# Reading the interface between a minibinder and a RimJ/RimL acetyltransferase

The target is a RimJ/RimL family protein N-acetyltransferase, possibly a single domain of it. Its binding site spans a helix bearing acidic and hydrophobic side chains, several strands and the neighboring loops.

Target sequence: MLKLVTDRLLIAALDLENFKLYIEDTAKLEKNLGVKVTGRELSSEIKEIFTKPYHKALNDKENYLWYTNWQIILKDENKIIGGITFKGPVNRKGEVEVGYGIDQDYQNKGYMTETLSTIIKWSFSQNKVKIVTAETNKDNKASQRVLEKVGMKKYKEEEKTFWYKIEKTTKRGVRL

Starting binder, 63 residues in three helices: MKPLSPEALKLFLALIREFLFVMGNPNDKEIDFFIAYSHEVLTSKGFDVTEDQIRYELKKMMS

Folding the sequences together gives this model.
């Protein structure tokens, strides 16, 4: 199971067995990962959000990292505090889109900025990935601040959302 | 816009905490899903609320 390491965090890409547990039984996932059992229970409706990505991962196992949930683990508390999801493998333009969430109690402590910076760096080390994108609602100022802090730039505006991107730089600053 | 009652707001805050834990940067479709889901949960618990009231509270929390 792939893990990225930061100063304060482990960012763990769930393998298929643990992704299934994340959907079906969060406490069993927490025990399997050896982290604190929090008693957090996702409602069945919220768990449904992951059913489609999970089936996509099963049907495209060589690309499962681009469908699975990546758990954000705070090392000091040995606790899952949030997650990262890509919205599919790299497209023909070299783009991957990222979604993310963090527990309310852990917001405004720089954890999501630390996570996204690391995820962006990892994404650019992957084959064909040239651009990381994110979409967020115009009313979501917290998300907008995080995207700006990691160096993403607003590049497209829709009726209710903004799109942000960051492009892979070359040694000479020339975009690919 | 009429704010949610204190009891409805407490339940809504729990629902949005769960939603933002998994989807902290929702797009329009994801927000529409959450509004409809929250409306169904709140009305099933006997609260007389509209999707517009729920959207108003969500906007306040995301600002």
């Amino acid at each position: 199971m792939l893990k990225l390491v930061t100063d304060r965090l482990l960012i763990a890409a769930l393998d298929l067995e643990n992704f299934k547990l994340y959907i079906e039984d969060t406490a069993k996932l927490e025990k399997n990962l050896g982290v604190k059992v929090t008693g957090r229970e996702l409602s069945s409706e919220i768990k449904e959000i992951f059913t489609k990505p999970y089936h996509k991962a099963l049907n495209d196992k060589e690309n499962y990292l681009w469908y699975t949930n990546w758990q954000i683990i705070l090392k000091d508390e040995n606790k899952i505090i949030g997650g990262i999801t890509f919205k599919g493998p790299v497209n023909r333009k070299g783009e991957v889109e990222v979604g993310y969430g963090i527990d309310q109690d852990y917001q405004n402590k720089g954890y999501m900025t630390e996570t996204l910076s690391t995820i962006i760096k990892w994404s650019f080390s992957q084959n064909k990935v040239k651009i990381v994108t994110a979409e967020t609602n115009k009313d979501n100022k917290a998300s907008q601040r995080v995207l700006e802090k990691v160096g993403m730039k607003k590049y497209k505006e829709e009726e209710k959302t903004f799109w942000y991107k960051i492009e892979k730089t070359t040694k000479r600053g020339v975009r690919l | 816009m009429k704010p949610l009652s204190p009891e409805a707001l407490k339940l809504f805050l729990a629902l949005i905490r769960e939603f933002l834990f998994v989807m902290g940067n929702p797009n329009d479709k994801e927000i529409d899903f959450f509004i409809a889901y929250s409306h169904e949960v709140l009305t099933s618990k006997g609260f007389d609320v509209t999707e517009d009231q729920i959207r108003y509270e969500l906007k306040k929390m995301m600002s």

Every effect on binding below is estimated from computed structures, and none has been tested experimentally. Each mutant is made from the best design so far and compared with it.

## 1. F33V and K59T

The binder's Phe33, in helix 2, rests against target Ile49, and its Lys59, in helix 3, against target Asp139. Predicted binding after these swaps is weaker. No reliable complex emerges. Valine may reach Ile49 less well, but either swap could be responsible.

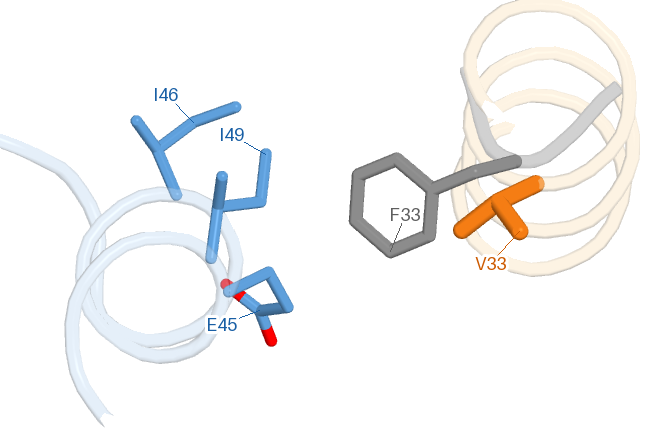
F33V near target Glu45, Ile46 and Ile49, with the old side chain gray, the new one orange and target residues blue. Only one of the repeated predictions is pictured each time, with dashes for its possible hydrogen bonds; the text follows the consensus of the predictions, so the two can differ.

## 2. E18D

Glu18, in binder helix 1, hydrogen-bonds to the side chain and backbone of target Ser43 and touches Leu42 and Ile46. The mutant shows a large computed loss in affinity, and its placement is uncertain. Aspartate keeps the charge but is one carbon shorter, so reach probably matters.

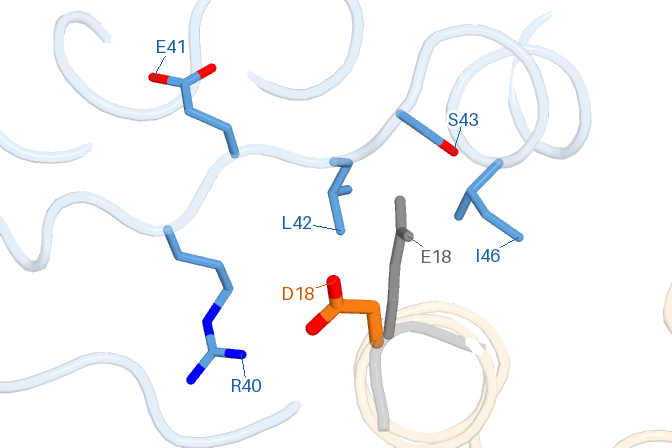
E18D laid onto the earlier design's pose, beside target Leu42, Ser43 and Ile46.

## 3. V22K and K59R

Binder Val22, in helix 1, sits among target Leu42, Ile46 and Phe50, while binder Lys59 meets target Asp139. This mutant is expected to bind far worse. It has no dependable pose. Burying a charge in that hydrophobic patch is a plausible cause, though K59R may contribute.

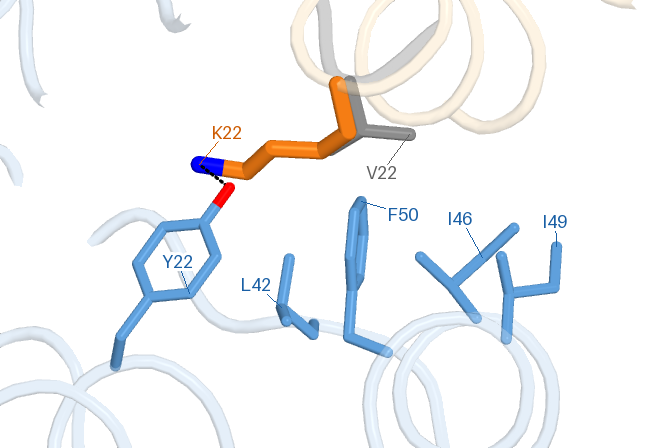
V22K among target Tyr22, Leu42, Ile46 and Phe50.

## 4. F33R and M62R

The binder's Phe33 touches target Ile49, and its Met62, in helix 3, touches target Asn140. Modeled binding is about the same. Arg33 forms salt bridges with target Glu45 and Glu48, and Arg62 hydrogen-bonds to Asn140. Such polar contacts may only repay the cost of shedding water.

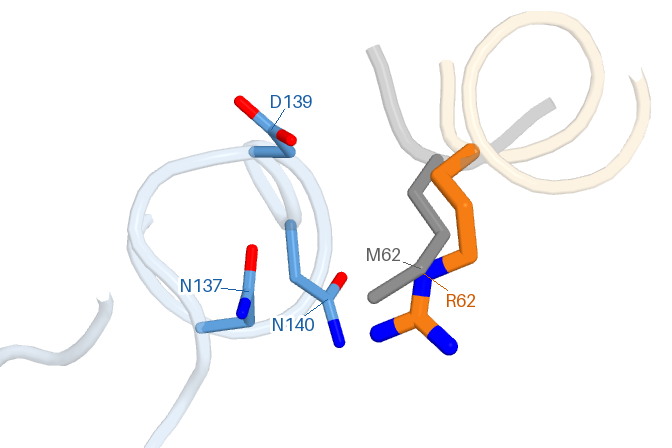
M62R beside target Asn137, Asp139 and Asn140.

## 5. V22L

Leucine adds a carbon to binder Val22, which contacts target Leu42, Ile46 and Phe50. The prediction is a large loss in affinity. With no trustworthy structure, I can only infer that shape matters here as well as hydrophobicity.

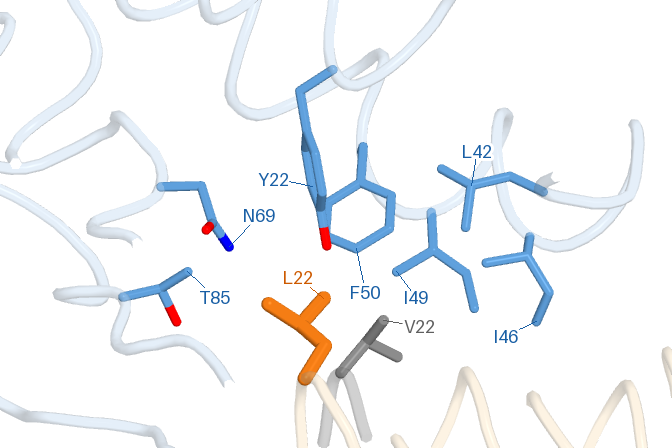
V22L with target Tyr22, Leu42, Ile46 and Phe50.

## 6. N27H

Asn27, in the loop after binder helix 1, hydrogen-bonds to target Glu135. The N27H mutant is predicted to bind far worse. Its contacts are unresolved, but the bulkier ring may be unable to reproduce the amide's bonding geometry.

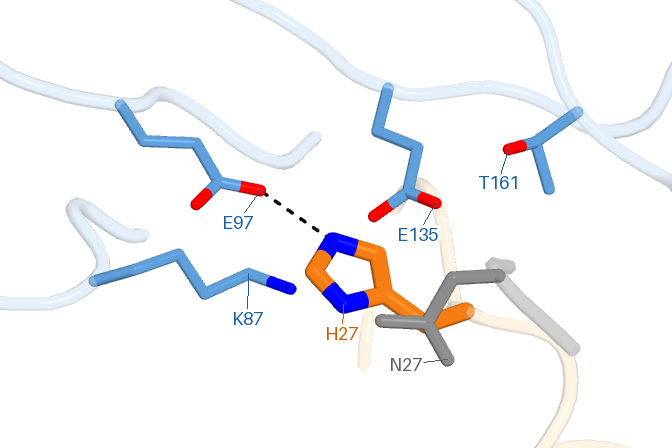
N27H near target Lys87, Glu97, Glu135 and Thr161.

## 7. V22H

Histidine replaces binder Val22 against target Leu42, Ile46 and Phe50. Predicted binding is stronger, and this becomes the best design so far.

His22 keeps those contacts and also reaches the target's own Tyr22, packing against it and forming a hydrogen bond. Binder Phe34 picks up target Glu45 too. A flat ring with a polar edge seems to suit this partly aromatic pocket.

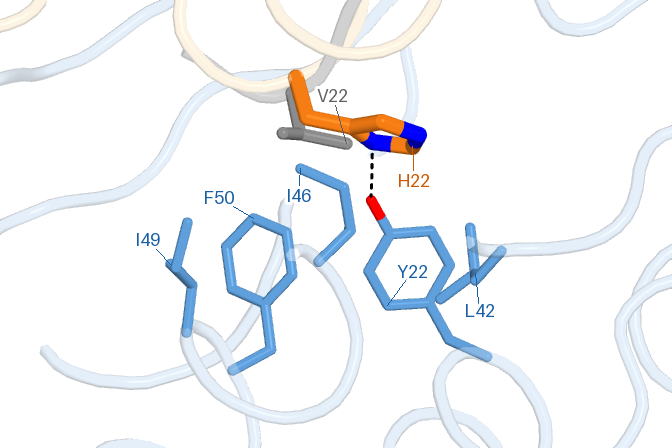
V22H among target Tyr22, Leu42, Ile46 and Phe50.

## 8. E18D and N25K

Binder Glu18 now only grazes the target around Ser43. Asn25, in the binder loop, hydrogen-bonds to the backbone of target Val98, Tyr100 and Glu135. Computed affinity falls sharply, with no convincing pose. E18D was already costly alone, and lysine may also fit poorly where the small amide sat.

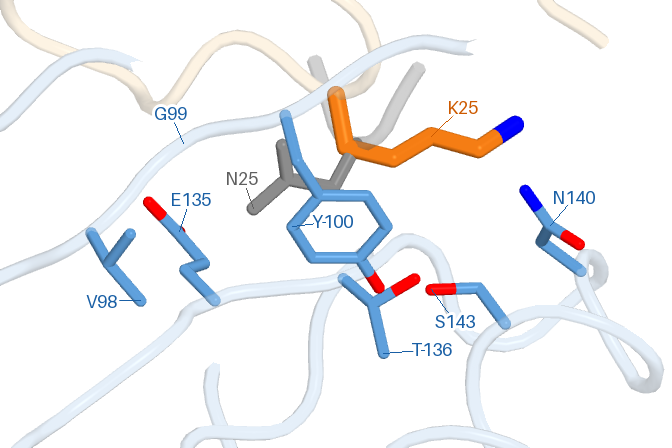
N25K beside target Val98, Tyr100 and Glu135.

## 9. L20K and F33Y

Leu20, in binder helix 1, brushes target Gly101 and Ile102, while binder Phe33 lies on target Glu45, Glu48 and Ile49. The mutant is expected to bind far worse. It cannot be placed reliably, and the old contacts don't reveal which swap is responsible.

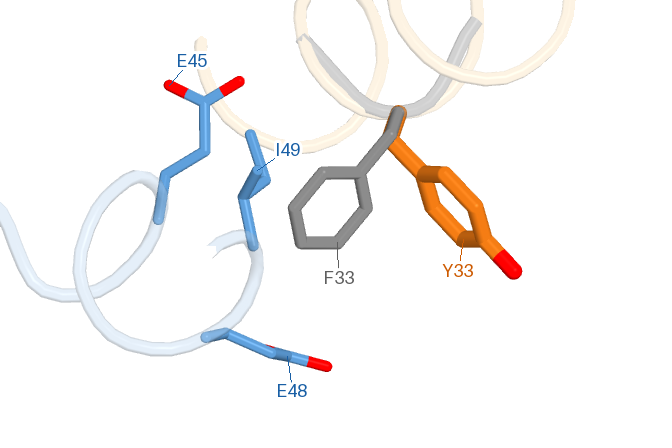
F33Y overlaid on the earlier design's pose, near target Glu45, Glu48 and Ile49.

## 10. N27H

With His22 in the binder, its Asn27 still hydrogen-bonds to target Glu135. Modeled binding after N27H is again much weaker, and the complex is poorly defined. The loop's preference for asparagine apparently holds with either valine or histidine in the pocket.

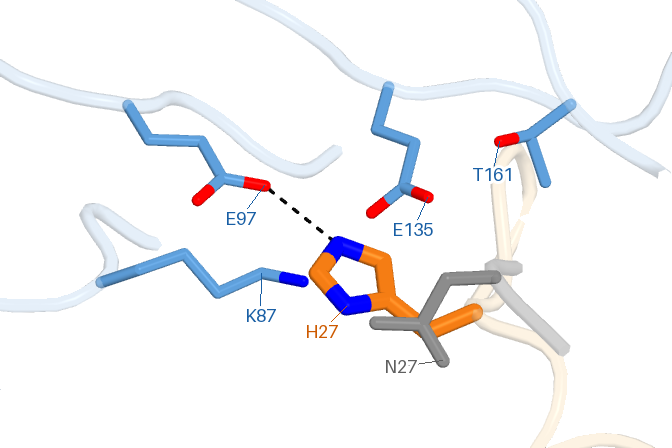
N27H with target Lys87, Glu97, Glu135 and Thr161.

## 11. F19Q and R55E

Phe19, in binder helix 1, skims target Glu45, Ile46 and Ile49. Arg55, in binder helix 3, sits near the like-charged target Lys160. The calculation gives a large loss in affinity and no settled pose. Removing a repulsion ought to help, so the contacts don't explain this. Either original residue might support the binder's fold.

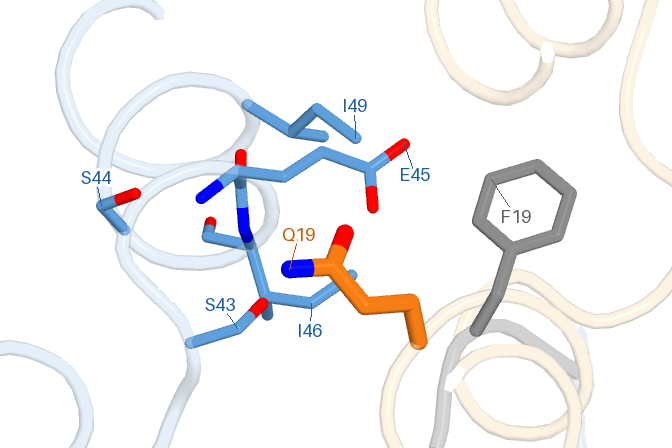
F19Q superimposed on the earlier design's pose, beside target Glu45, Ile46 and Ile49.

## 12. K59M

Binder Lys59 leans on target Asp139. The K59M mutant is predicted to bind about equally and is not kept. Methionine preserves that contact, while binder Arg17 loses its packing with target Gln104. The positive charge at position 59 looks dispensable.

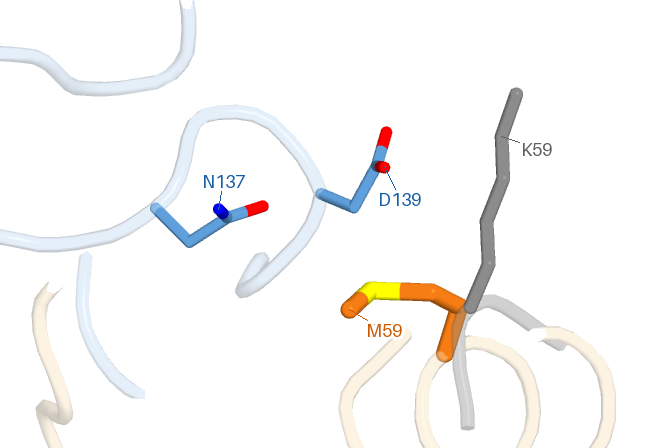
K59M next to target Asn137 and Asp139.

## 13. L11E and F34H

Leu11, in binder helix 1, has no consistent target contact, and Phe34, in helix 2, touches target Glu45. Predicted binding is much stronger, and both swaps carry forward.

His34 adds a hydrogen bond to Glu45, Glu11 stays off the interface, and binder His22 loses touch with target Leu42. Histidine plausibly suits a carboxylate better than phenylalanine does, but Glu11 could help indirectly, so the credit belongs to the pair.

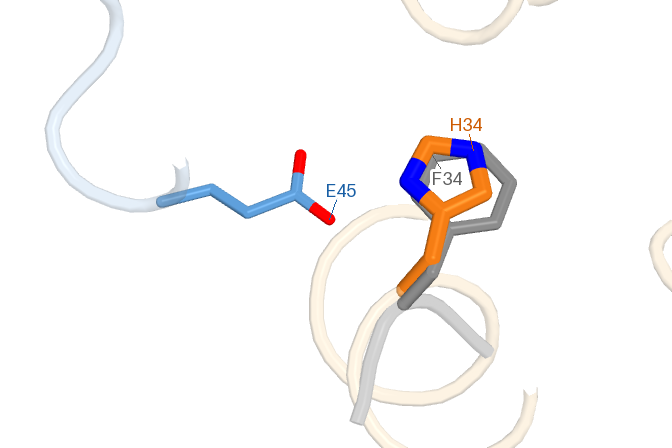
F34H beside target Glu45.

## 14. F12A and P26A

Phe12, in binder helix 1, makes no lasting target contact, and Pro26, in the loop, lightly touches target Thr136, Asn137 and Asn140. The mutant shows a computed gain in affinity and becomes the best design so far.

Neither alanine adds a contact, but binder Asn25 now meets target Gly99, and binder Asp28 meets target Thr161 while nearing the like-charged Glu135. The loop may settle better without proline, although F12A's share is unknown.

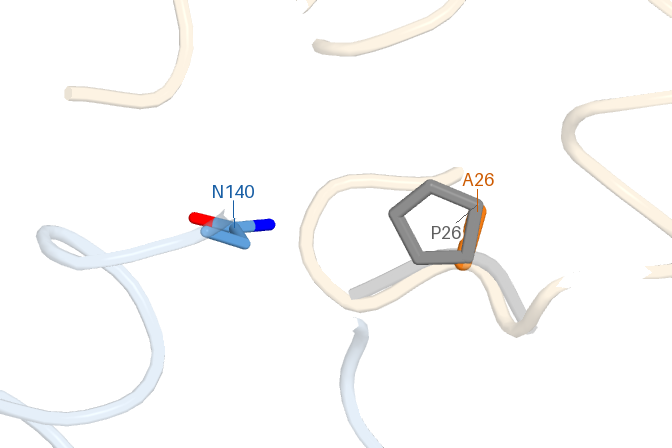
P26A near target Asn140.

## 15. F21Y

Phe21, in binder helix 1, nestles against target Arg40, Ile81, Gly82 and Asp103, with a backbone hydrogen bond to Ile102. The mutant is expected to bind about equally and is not kept. Tyrosine retains these contacts and bonds to the Gly82 backbone, which may simply replace a bond to water.

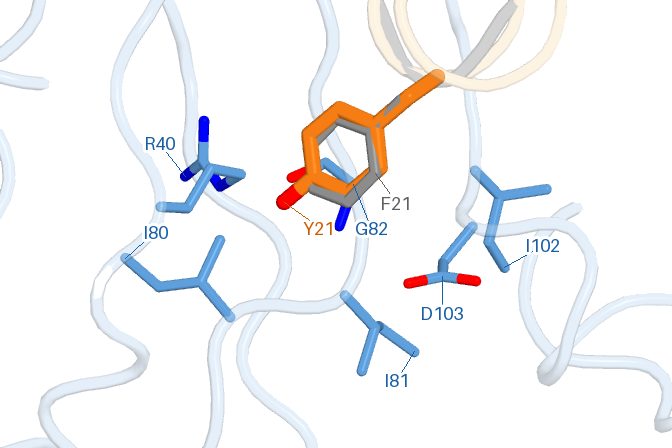
F21Y among target Arg40, Ile81, Gly82 and Asp103.

## 16. F21Y and N25L

Binder Phe21 occupies that same patch, while binder Asn25 bonds to the backbone of target Val98, Tyr100 and Glu135. Modeled binding is weaker.

Leu25 touches target Gly99, Tyr100 and Leu147 and keeps the main-chain bond to Tyr100, but loses the amide's hydrogen bonds. Tyr21 also lacks its bond to target Gly82 here. Since F21Y alone is neutral, N25L is the likely cause.

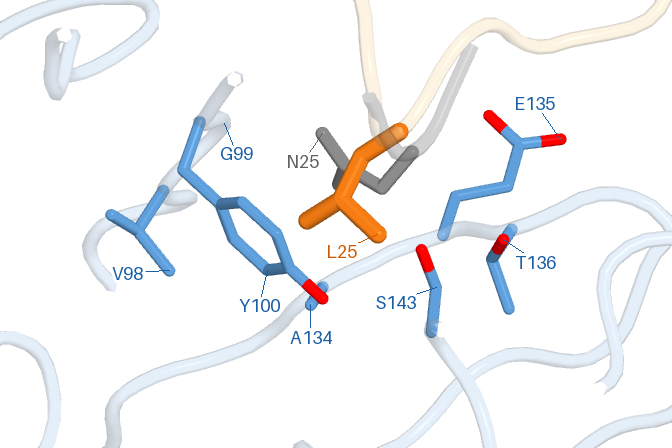
N25L beside target Val98, Gly99, Tyr100 and Glu135.

## 17. F21M and Y37N

Binder Phe21 lies against target Ile81 and its neighbors. Tyr37, in binder helix 2, hydrogen-bonds to target Ser44 and touches Glu45. Predicted affinity is essentially unchanged, and neither swap is kept. Met21 covers the same patch plus target Ile102, while Asn37 retains only Glu45. Neither ring seems essential, though opposing effects could cancel.

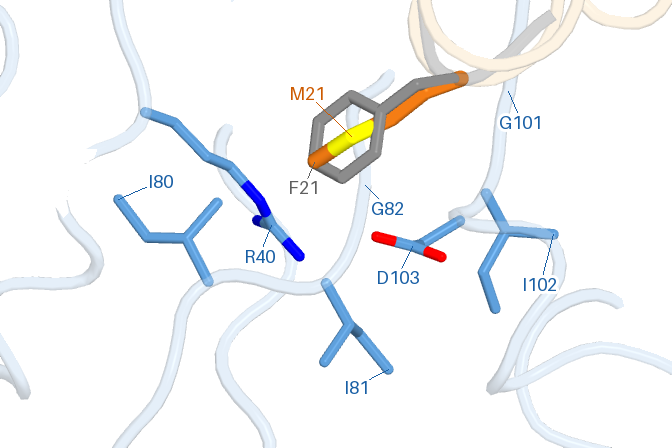
F21M among target Arg40, Ile81, Ile102 and Asp103.

## 18. H22L and N25L

Binder His22 bonds to target Tyr22 and contacts Ile46 and Phe50, while binder Asn25 bonds to the target's strand backbones. This mutant is predicted to bind far worse.

Leu22 keeps Ile46 and Phe50 but loses target Tyr22, and Leu25 again gives up the amide's bonds. The drop exceeds that of mutant 16, suggesting that H22L carries its own cost.

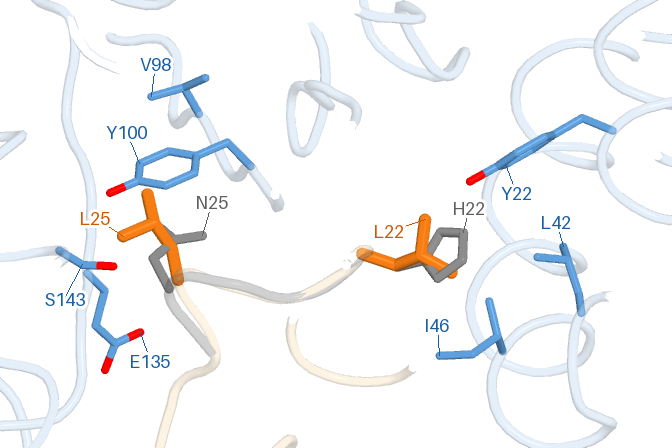
N25L and H22L with target Tyr22, Ile46, Val98, Tyr100 and Glu135.

## 19. H22Y and I54L

Binder His22 engages target Tyr22, Ile46 and Phe50, whereas Ile54, in binder helix 3, has no regular target partner. Computed binding is about the same, so the best design so far stands. The new tyrosine touches those residues plus target Leu42, without the hydrogen bond. Ring packing may therefore matter more than that particular bond.

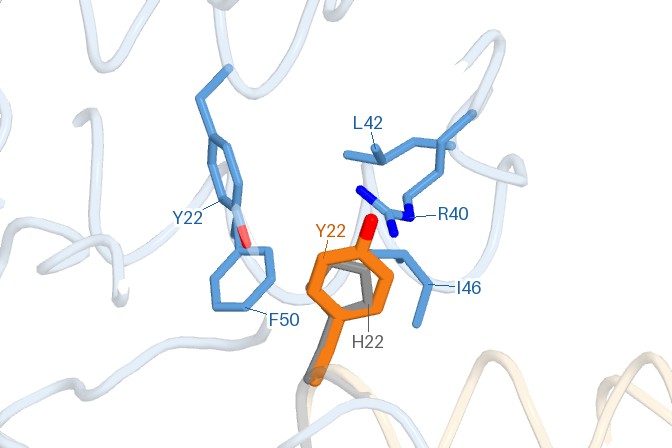
H22Y among target Tyr22, Leu42, Ile46 and Phe50.

## What this target wants from a binder

The best design overall is mutant 14, which carries L11E, F12A, V22H, P26A and F34H and is predicted to bind far better than the start.

Final sequence: MKPLSPEALKEALALIREFLFHMGNANDKEIDFHIAYSHEVLTSKGFDVTEDQIRYELKKMMS

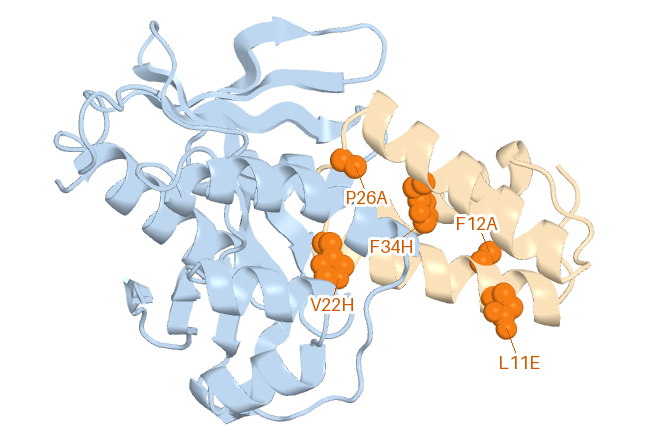
The whole final complex, with the target pale blue, the binder pale orange and side chains that differ from the start as orange spheres.

In binder helix 1, the predictions favor glutamate at 18, long enough to reach target Ser43, and a polar aromatic ring at 22 against target Tyr22, Ile46 and Phe50. Binder position 21 accepts several large, mostly hydrophobic side chains. In the binder loop, they favor asparagine at 25 for the target's strand backbones and at 27 for target Glu135.

Binder His34, facing target Glu45, is favored together with Glu11, as is Ala26 together with Ala12. New salt bridges from binder position 33, tested alongside M62R, bring no predicted benefit.

The clearest things to avoid in the binder are aspartate at 18, leucine at 22 or 25, and histidine at 27. Lysine at 22 or 25 is also suspect, though each appears only alongside another swap.